The starting design was a 64-residue helical minibinder, modelled against a largely helical surface of an XRE family transcriptional regulator from Veillonella. All structures here were computed, and every verdict on binding is a prediction drawn from a modelled interface, not a measurement.

Target sequence: MPLKPLDKIFEKDRNNPTLTESYLEEKAKLENALAVLKAREAAGLTQRDLAKKSGVPQSTIARIEKGANTSLSTMCKIAFALDKQVKISLV

Starting binder: MDEFEEILRQLKTDAAYRREFRRRSRETAGGASPELRRRAFERAARTSPEARSMLRIFREAQAQ

The binder's first two helices covered the target's N-terminal end: F4, I7, Y17 and F21 lay over target L3, P5, L6, I9 and F10, while binder E3 and R24 formed salt bridges with target K8 and D7. A loop led into helix 3, which ran along the target from T18 to L30 and paired binder R37, R39 and R43 with target D13, E26 and E25. Helix 4 reached target K12, D13 and N16.

The first step, L36Q, was strongly disfavored by the calculation. In helix 3, the leucine had rested against target E26, K27 and L30, and with glutamine there the binder could not be placed reliably. A polar amide is probably a poor partner for a patch made of a leucine and the carbon stems of charged side chains.

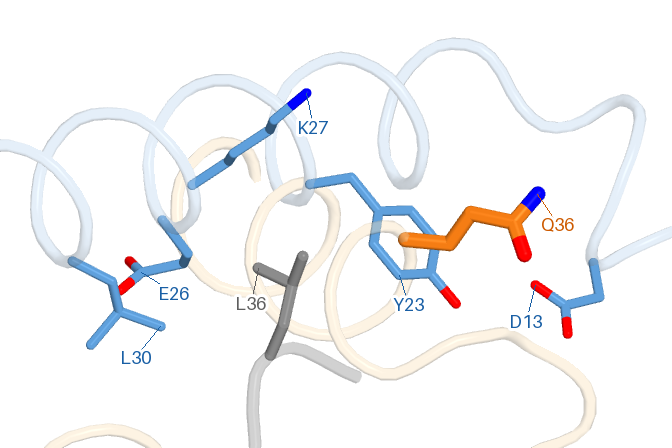
L36Q overlaid on the earlier pose, with the old side chain gray, the new one orange, and target residues including E26, K27 and L30 blue. Each close-up shows one of several predicted models, with close polar atoms joined by dashes; the description keeps to bonds found in a majority of the models.

F4Y, A29F and I57L together were predicted to strengthen binding. Loop residue A29 had no consistent partner, whereas phenylalanine met target F10 and Y23, with a backbone hydrogen bond to the latter, and the binder shifted. Binder Y4 still lay against target I9, and position 57 still only grazed it. The new aromatic packing is a plausible explanation, though it was not tested alone. All three substitutions were carried forward.

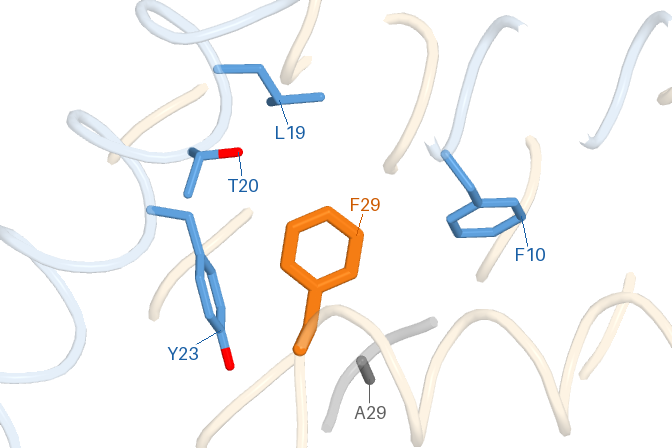
A29F beside target F10, L19, T20 and Y23.

Next came F21V, R37D and E50Y, which were predicted to weaken binding greatly. Binder F21 had covered target L6 and F10, while R37 and E50 had leaned on target Y23 and L19, respectively. No dependable pose emerged, so the cause is uncertain, but valine may have left the hydrophobic patch underfilled, and aspartate brought negative charge to a helix facing acidic target residues.

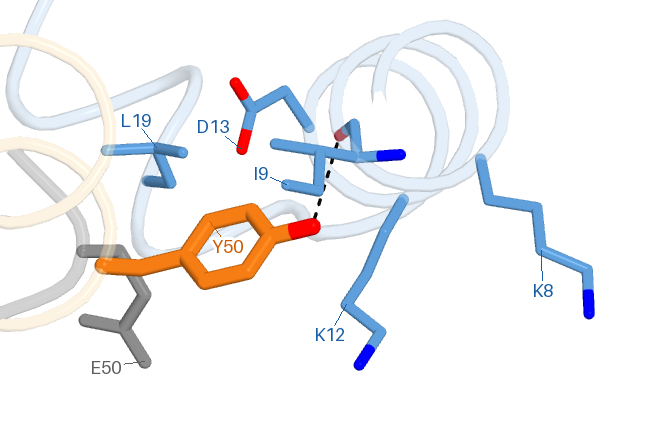
E50Y with target K8, I9, K12, D13 and L19.

E3D alone left predicted binding about the same. The shorter acid in helix 1 kept the salt bridge to target K8 and the contact with target P5, although it no longer packed against the lysine, and binder Y4 came away from target I9. Keeping the charge pair was apparently enough here. The substitution was not retained.

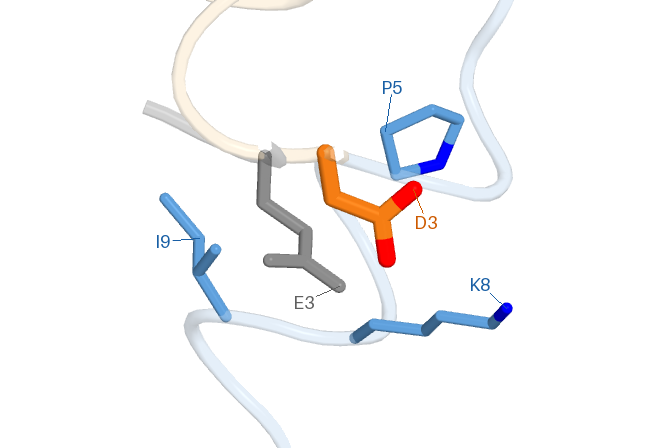
E3D near target P5, K8 and I9.

The calculation heavily disfavored E3W, E20V and G31Q, and gave no trustworthy placement for the variant. Beforehand, binder E3 had paired with target K8, E20 had touched target M1, and G31 had only brushed target K27 and E31. Tryptophan cannot make that salt bridge, and replacing glycine may have restricted the loop, but these effects could not be separated.

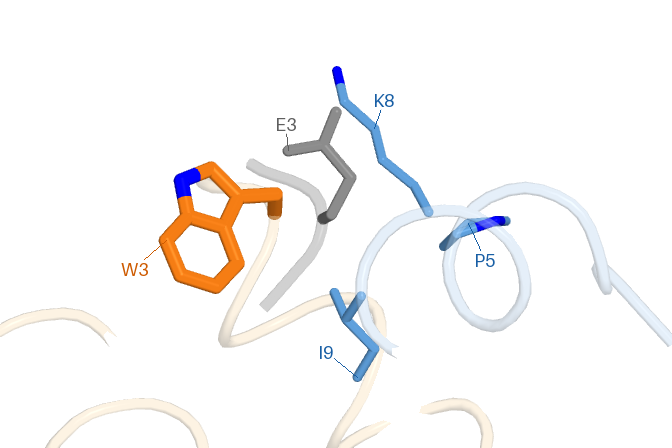
E3W superimposed on the earlier pose, next to target P5, K8 and I9.

With S25Q, A40V and F41L, the prediction hardly moved. Binder Q25 stayed on target F10, V40 traded target K27 for S22, and L41 barely reached target L19, where phenylalanine had met both L19 and Y23. Binder R39 regained a salt bridge to target E26, but F29 lost its contact with target F10 and its hydrogen bond to Y23. Gains and losses may have cancelled, and the best design so far stood.

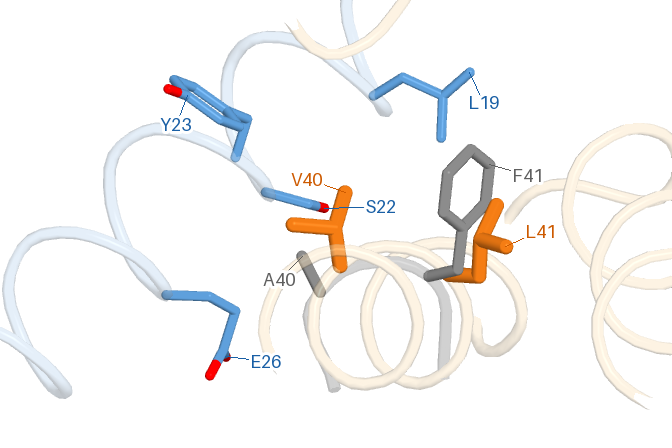
A40V and F41L by target L19, S22, Y23 and E26, with the old binder laid onto the new pose.

A32R, A51T and L57P were predicted to weaken binding sharply, with no convincing complex to inspect. Binder A32 had sat against target K27, so arginine there may have met a like charge. Binder positions 51 and 57 had scarcely touched the target, but both lie in helix 4, which proline could disrupt because it lacks the backbone NH that a helix uses for hydrogen bonding.

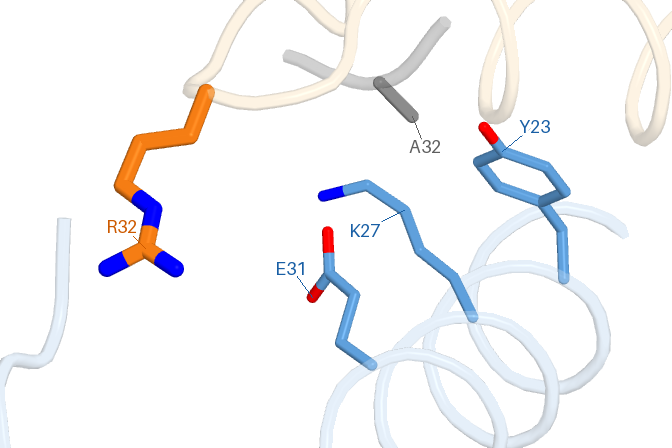
A32R mapped onto the earlier pose near target Y23, K27 and E31.

The step combining Y17F, E20H and L36N was strongly disfavored by the calculation. Binder Y17 had contacted target M1, P2 and L6 and hydrogen-bonded to the P2 backbone, E20 had met target M1, and L36 had met target L30 and E31. The variant's position was unresolved. Losing the tyrosine hydroxyl could have mattered, as could putting an amide at position 36, which echoed L36Q.

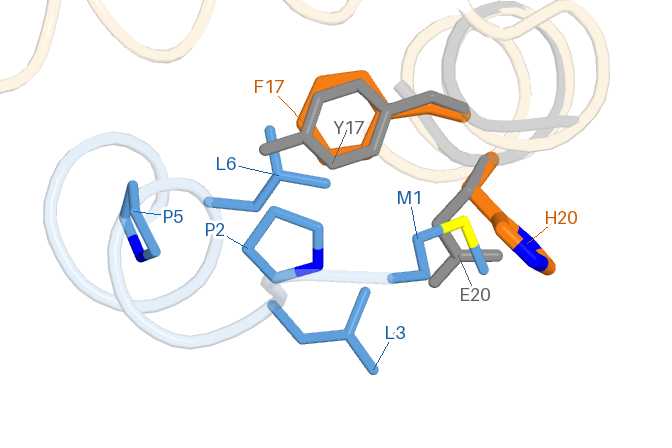
Y17F and E20H on the earlier pose, with target M1, P2, L3 and L6.

I7V, Q10R and A40V were disfavored by the calculation. Both valines kept their predecessors' partners: target P5, L6 and I9 for position 7, and target Y23, E26 and K27 for position 40. Binder R10 only skimmed target P2, where glutamine had packed, and Y17 slid from target M1, P2 and L6 to L3. A looser fit around the target's N-terminus may account for the decline.

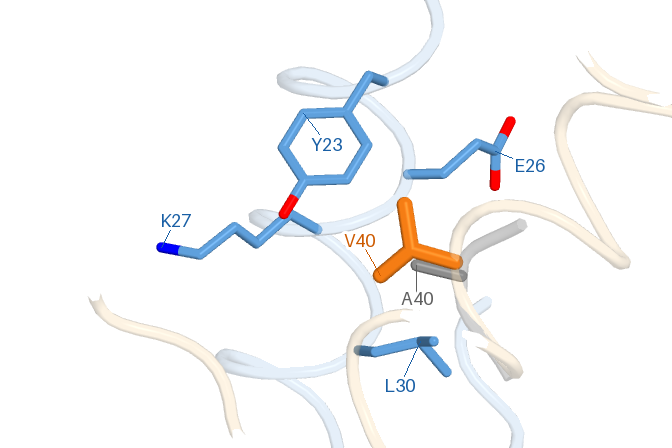
A40V facing target Y23, E26, K27 and L30.

A single loop substitution, A32W, was favored by the calculation. Alanine had touched target K27, while tryptophan lay against target L19 and Y23 in a shifted pose. Binder T28 gained a hydrogen bond to target R14, E35 reached target L30, and F29 left target Y23 and picked up D13. The benefit probably came from the indole covering hydrophobic surface, the accompanying rearrangement, or both. This became the best design so far.

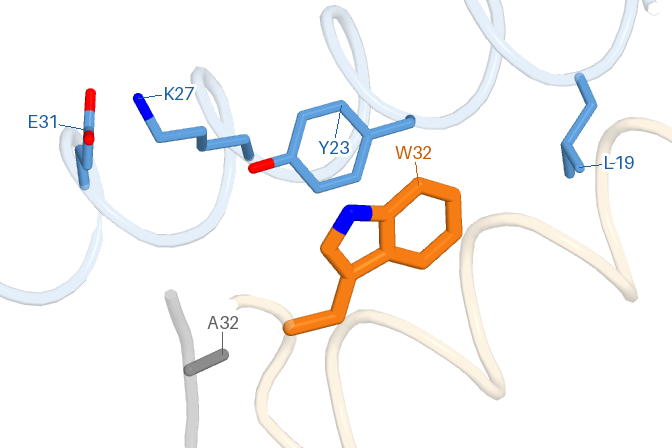
A32W among target L19, Y23, K27 and E31.

On that background, E20N, E35R and M54F were predicted to weaken binding substantially. Binder E20 had contacted target L3, E35 had contacted target L30, and M54 in helix 4 had fitted against target I9, F10 and D13. A rigid ring might suit that spot less well than flexible methionine, but without a reliable pose the contacts could not settle the cause.

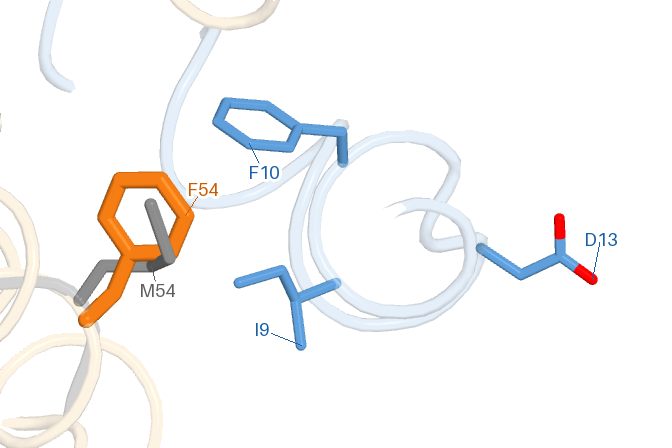
M54F with target I9, F10 and D13.

The calculation also strongly disfavored W32R, R39L and M54F. Binder R32 found no lasting partner in place of target L19 and Y23. In helix 3, L39 still touched target E26 but gave up arginine's salt bridge to it, its packing with target L30 and G67, and its hydrogen bonds to the target backbone at K66 and G67. Binder F54 kept methionine's neighbors. The losses at 32 and 39 offer the clearest explanation, although F54 may have contributed.

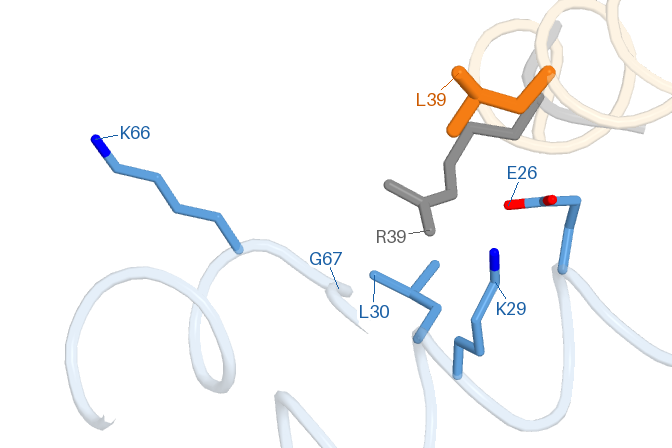
R39L alongside target E26, K29, L30, K66 and G67.

T28R, W32A and F41L were predicted to strengthen binding. Threonine had touched target F10 and hydrogen-bonded to R14; arginine lay along target D13 and R14, forming a salt bridge with D13 and a hydrogen bond to its backbone. The restored A32 touched target Y23, L41 kept target L19, and binder F29 settled onto target L19 and Y23. It seems that F29 took over the surface tryptophan had covered while R28 added a charge pair. The set was carried forward, with no single member isolated as the cause.

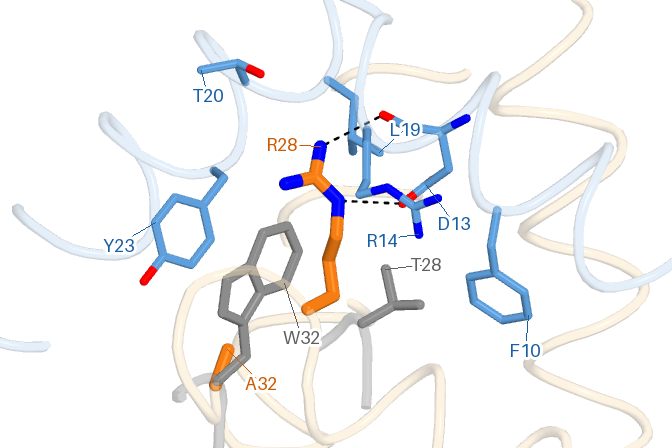
T28R and W32A with target F10, D13, R14, L19 and Y23.

M54R, tried alone, was predicted to weaken binding. Arginine made a new salt bridge to target D13 and still touched I9, but lost methionine's contact with target F10. Meanwhile binder R28 lost its own bridge to that aspartate, and binder S48 let go of target N16 and T18. The new charge seems to have displaced an existing partner while sacrificing hydrophobic packing.

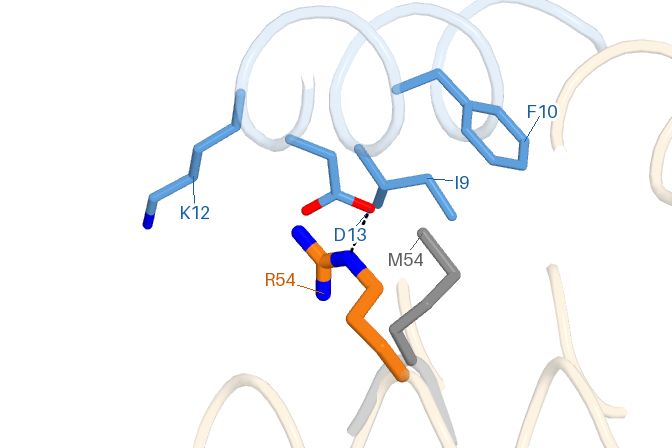
M54R near target I9, F10, K12 and D13.

I7V, F29Y and A40F were heavily disfavored by the calculation. Binder V7 kept the same partners, but Y29 retained only packing with target Y23, losing L19, T20 and the backbone hydrogen bond. Binder F40 reached target E26 as well as Y23, while R28 no longer packed along target D13 and R14. The added hydroxyl or the bulk at position 40 may have unseated the loop.

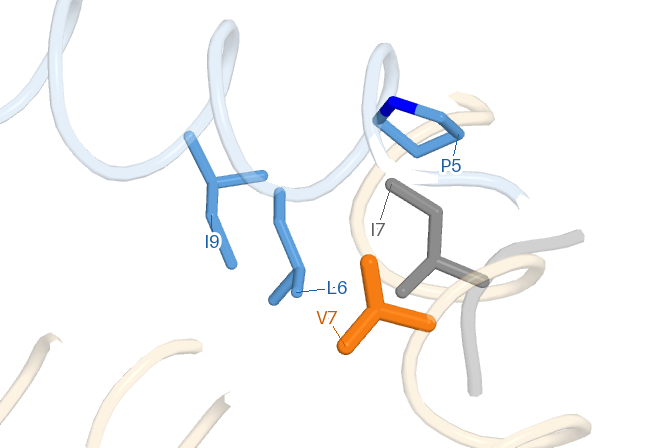
I7V against target P5, L6 and I9.

R24M, R28Y and R37I were predicted to weaken binding by a wide margin. Binder M24 stayed on target L6 and F10 and touched D7, but could not form a salt bridge with it. Binder Y28 moved from target D13 and R14 to F10, Y23 and K27, and I37 made no consistent contact where arginine had paired with target D13. Leaving those aspartates without their positive partners is the likely explanation.

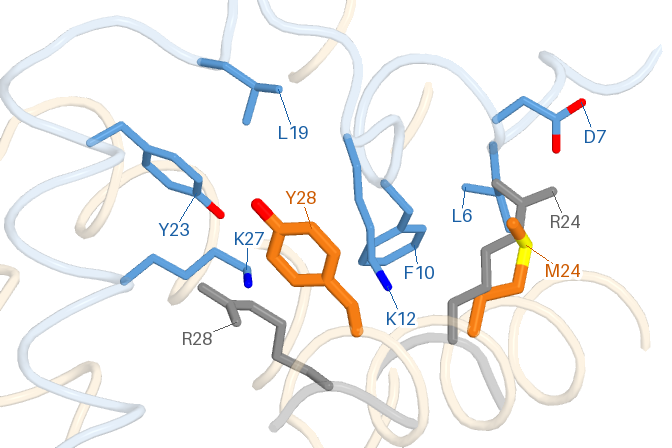
R28Y and R24M with target L6, D7, F10, Y23 and K27, the old binder overlaid on the new pose.

The calculation neither favored nor disfavored I7V, Q10G and A40R. Binder V7 again kept its neighbors, G10 lost target P2, and R40 added a salt bridge to target D13 and contact with S22 while staying on Y23. Against that, binder R28 lost its hydrogen bond to the target backbone, F29 lost target L19, and Y17 lost target L6. This looked like an even trade, and the substitutions were not kept.

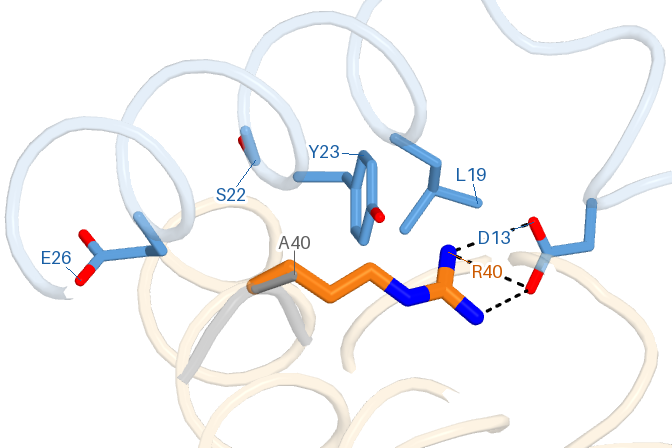
A40R beside target D13, S22, Y23 and E26.

R28H, F29Y and L41F were predicted to weaken binding severely. Histidine packed and hydrogen-bonded at target F10, abandoning arginine's salt bridge to D13. Binder Y29 left target L19, T20 and Y23 for F10 and D13, while F41 kept target L19 and added D13. Although the tyrosine hydrogen-bonded to that aspartate, this probably could not make up for the lost charge pair and loop packing.

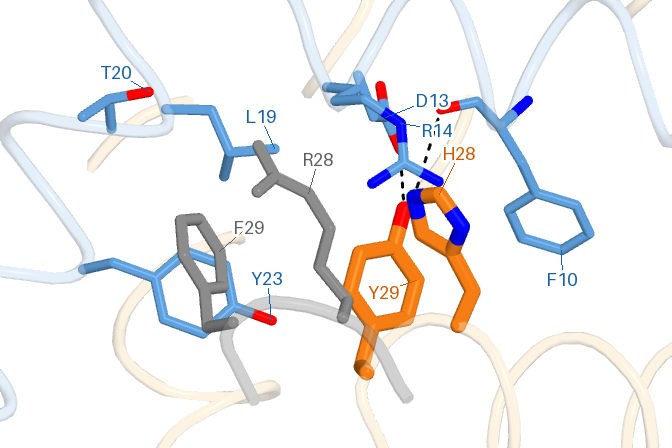
R28H and F29Y among target F10, D13, R14, L19 and Y23.

The calculation strongly disfavored E3D, E6Q and L57Y. Binder E3 had bridged to target K8 and K12, but D3 held neither, and Q6 lost glutamate's faint contact with target P2 and P5. Binder Y57 packed against target I9, which leucine had only grazed, while Y4 lost that same partner. Since E3D alone had been neutral earlier, the shorter acid may be costly only in this pose or alongside these substitutions.

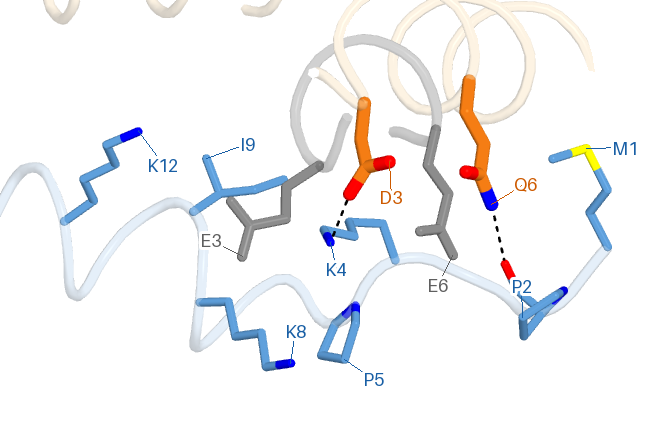
E3D and E6Q near target P2, P5, K8 and K12.

The best design overall came from the T28R, W32A and F41L step. It differed from the start by F4Y, T28R, A29F, F41L and I57L, had a confidently modelled interface, and was predicted to bind far more strongly.

Final binder: MDEYEEILRQLKTDAAYRREFRRRSRERFGGASPELRRRALERAARTSPEARSMLRLFREAQAQ

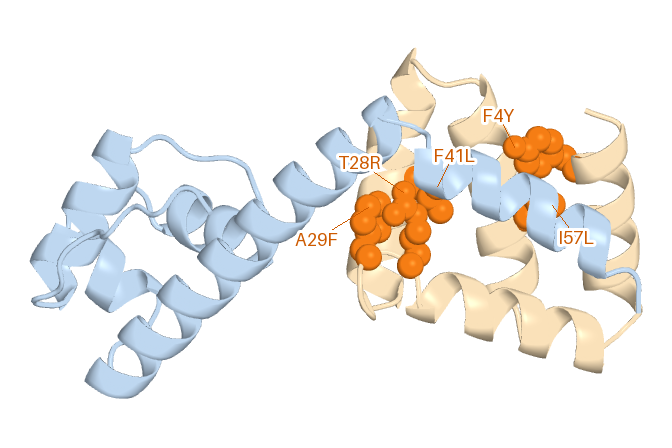
The whole final complex, with the target pale blue, the binder pale orange, and side chains that differ from the start as orange spheres.

For this target, the predictions favored hydrophobic cover over two patches. Binder Y4, I7, Y17, F21 and M54 covered the region around target P5, L6, I9 and F10, while binder F29, A32, L36, A40 and L41 followed target L19, Y23 and L30. An aromatic loop residue on target L19 and Y23 appeared useful, whether tryptophan at 32 or phenylalanine at 29. Around these patches, the preferred design set arginines against the target's acids: R24 with target D7, R28 and R37 with target D13, and R39 and R43 along target E25 and E26. Binder E3 supplied the opposite charge for target K8 and K12.

The clearest things to avoid, each tested alone, were glutamine in place of binder L36 and arginine in place of M54, both positions where the predictions preferred the nonpolar side chain. With less certainty, because they came in combinations, the predictions also argued against removing the interface arginines, shrinking binder F21, putting tyrosine at 29, or placing proline in helix 4. Once binder R28 and R37 had engaged target D13, another arginine reaching it brought no predicted gain.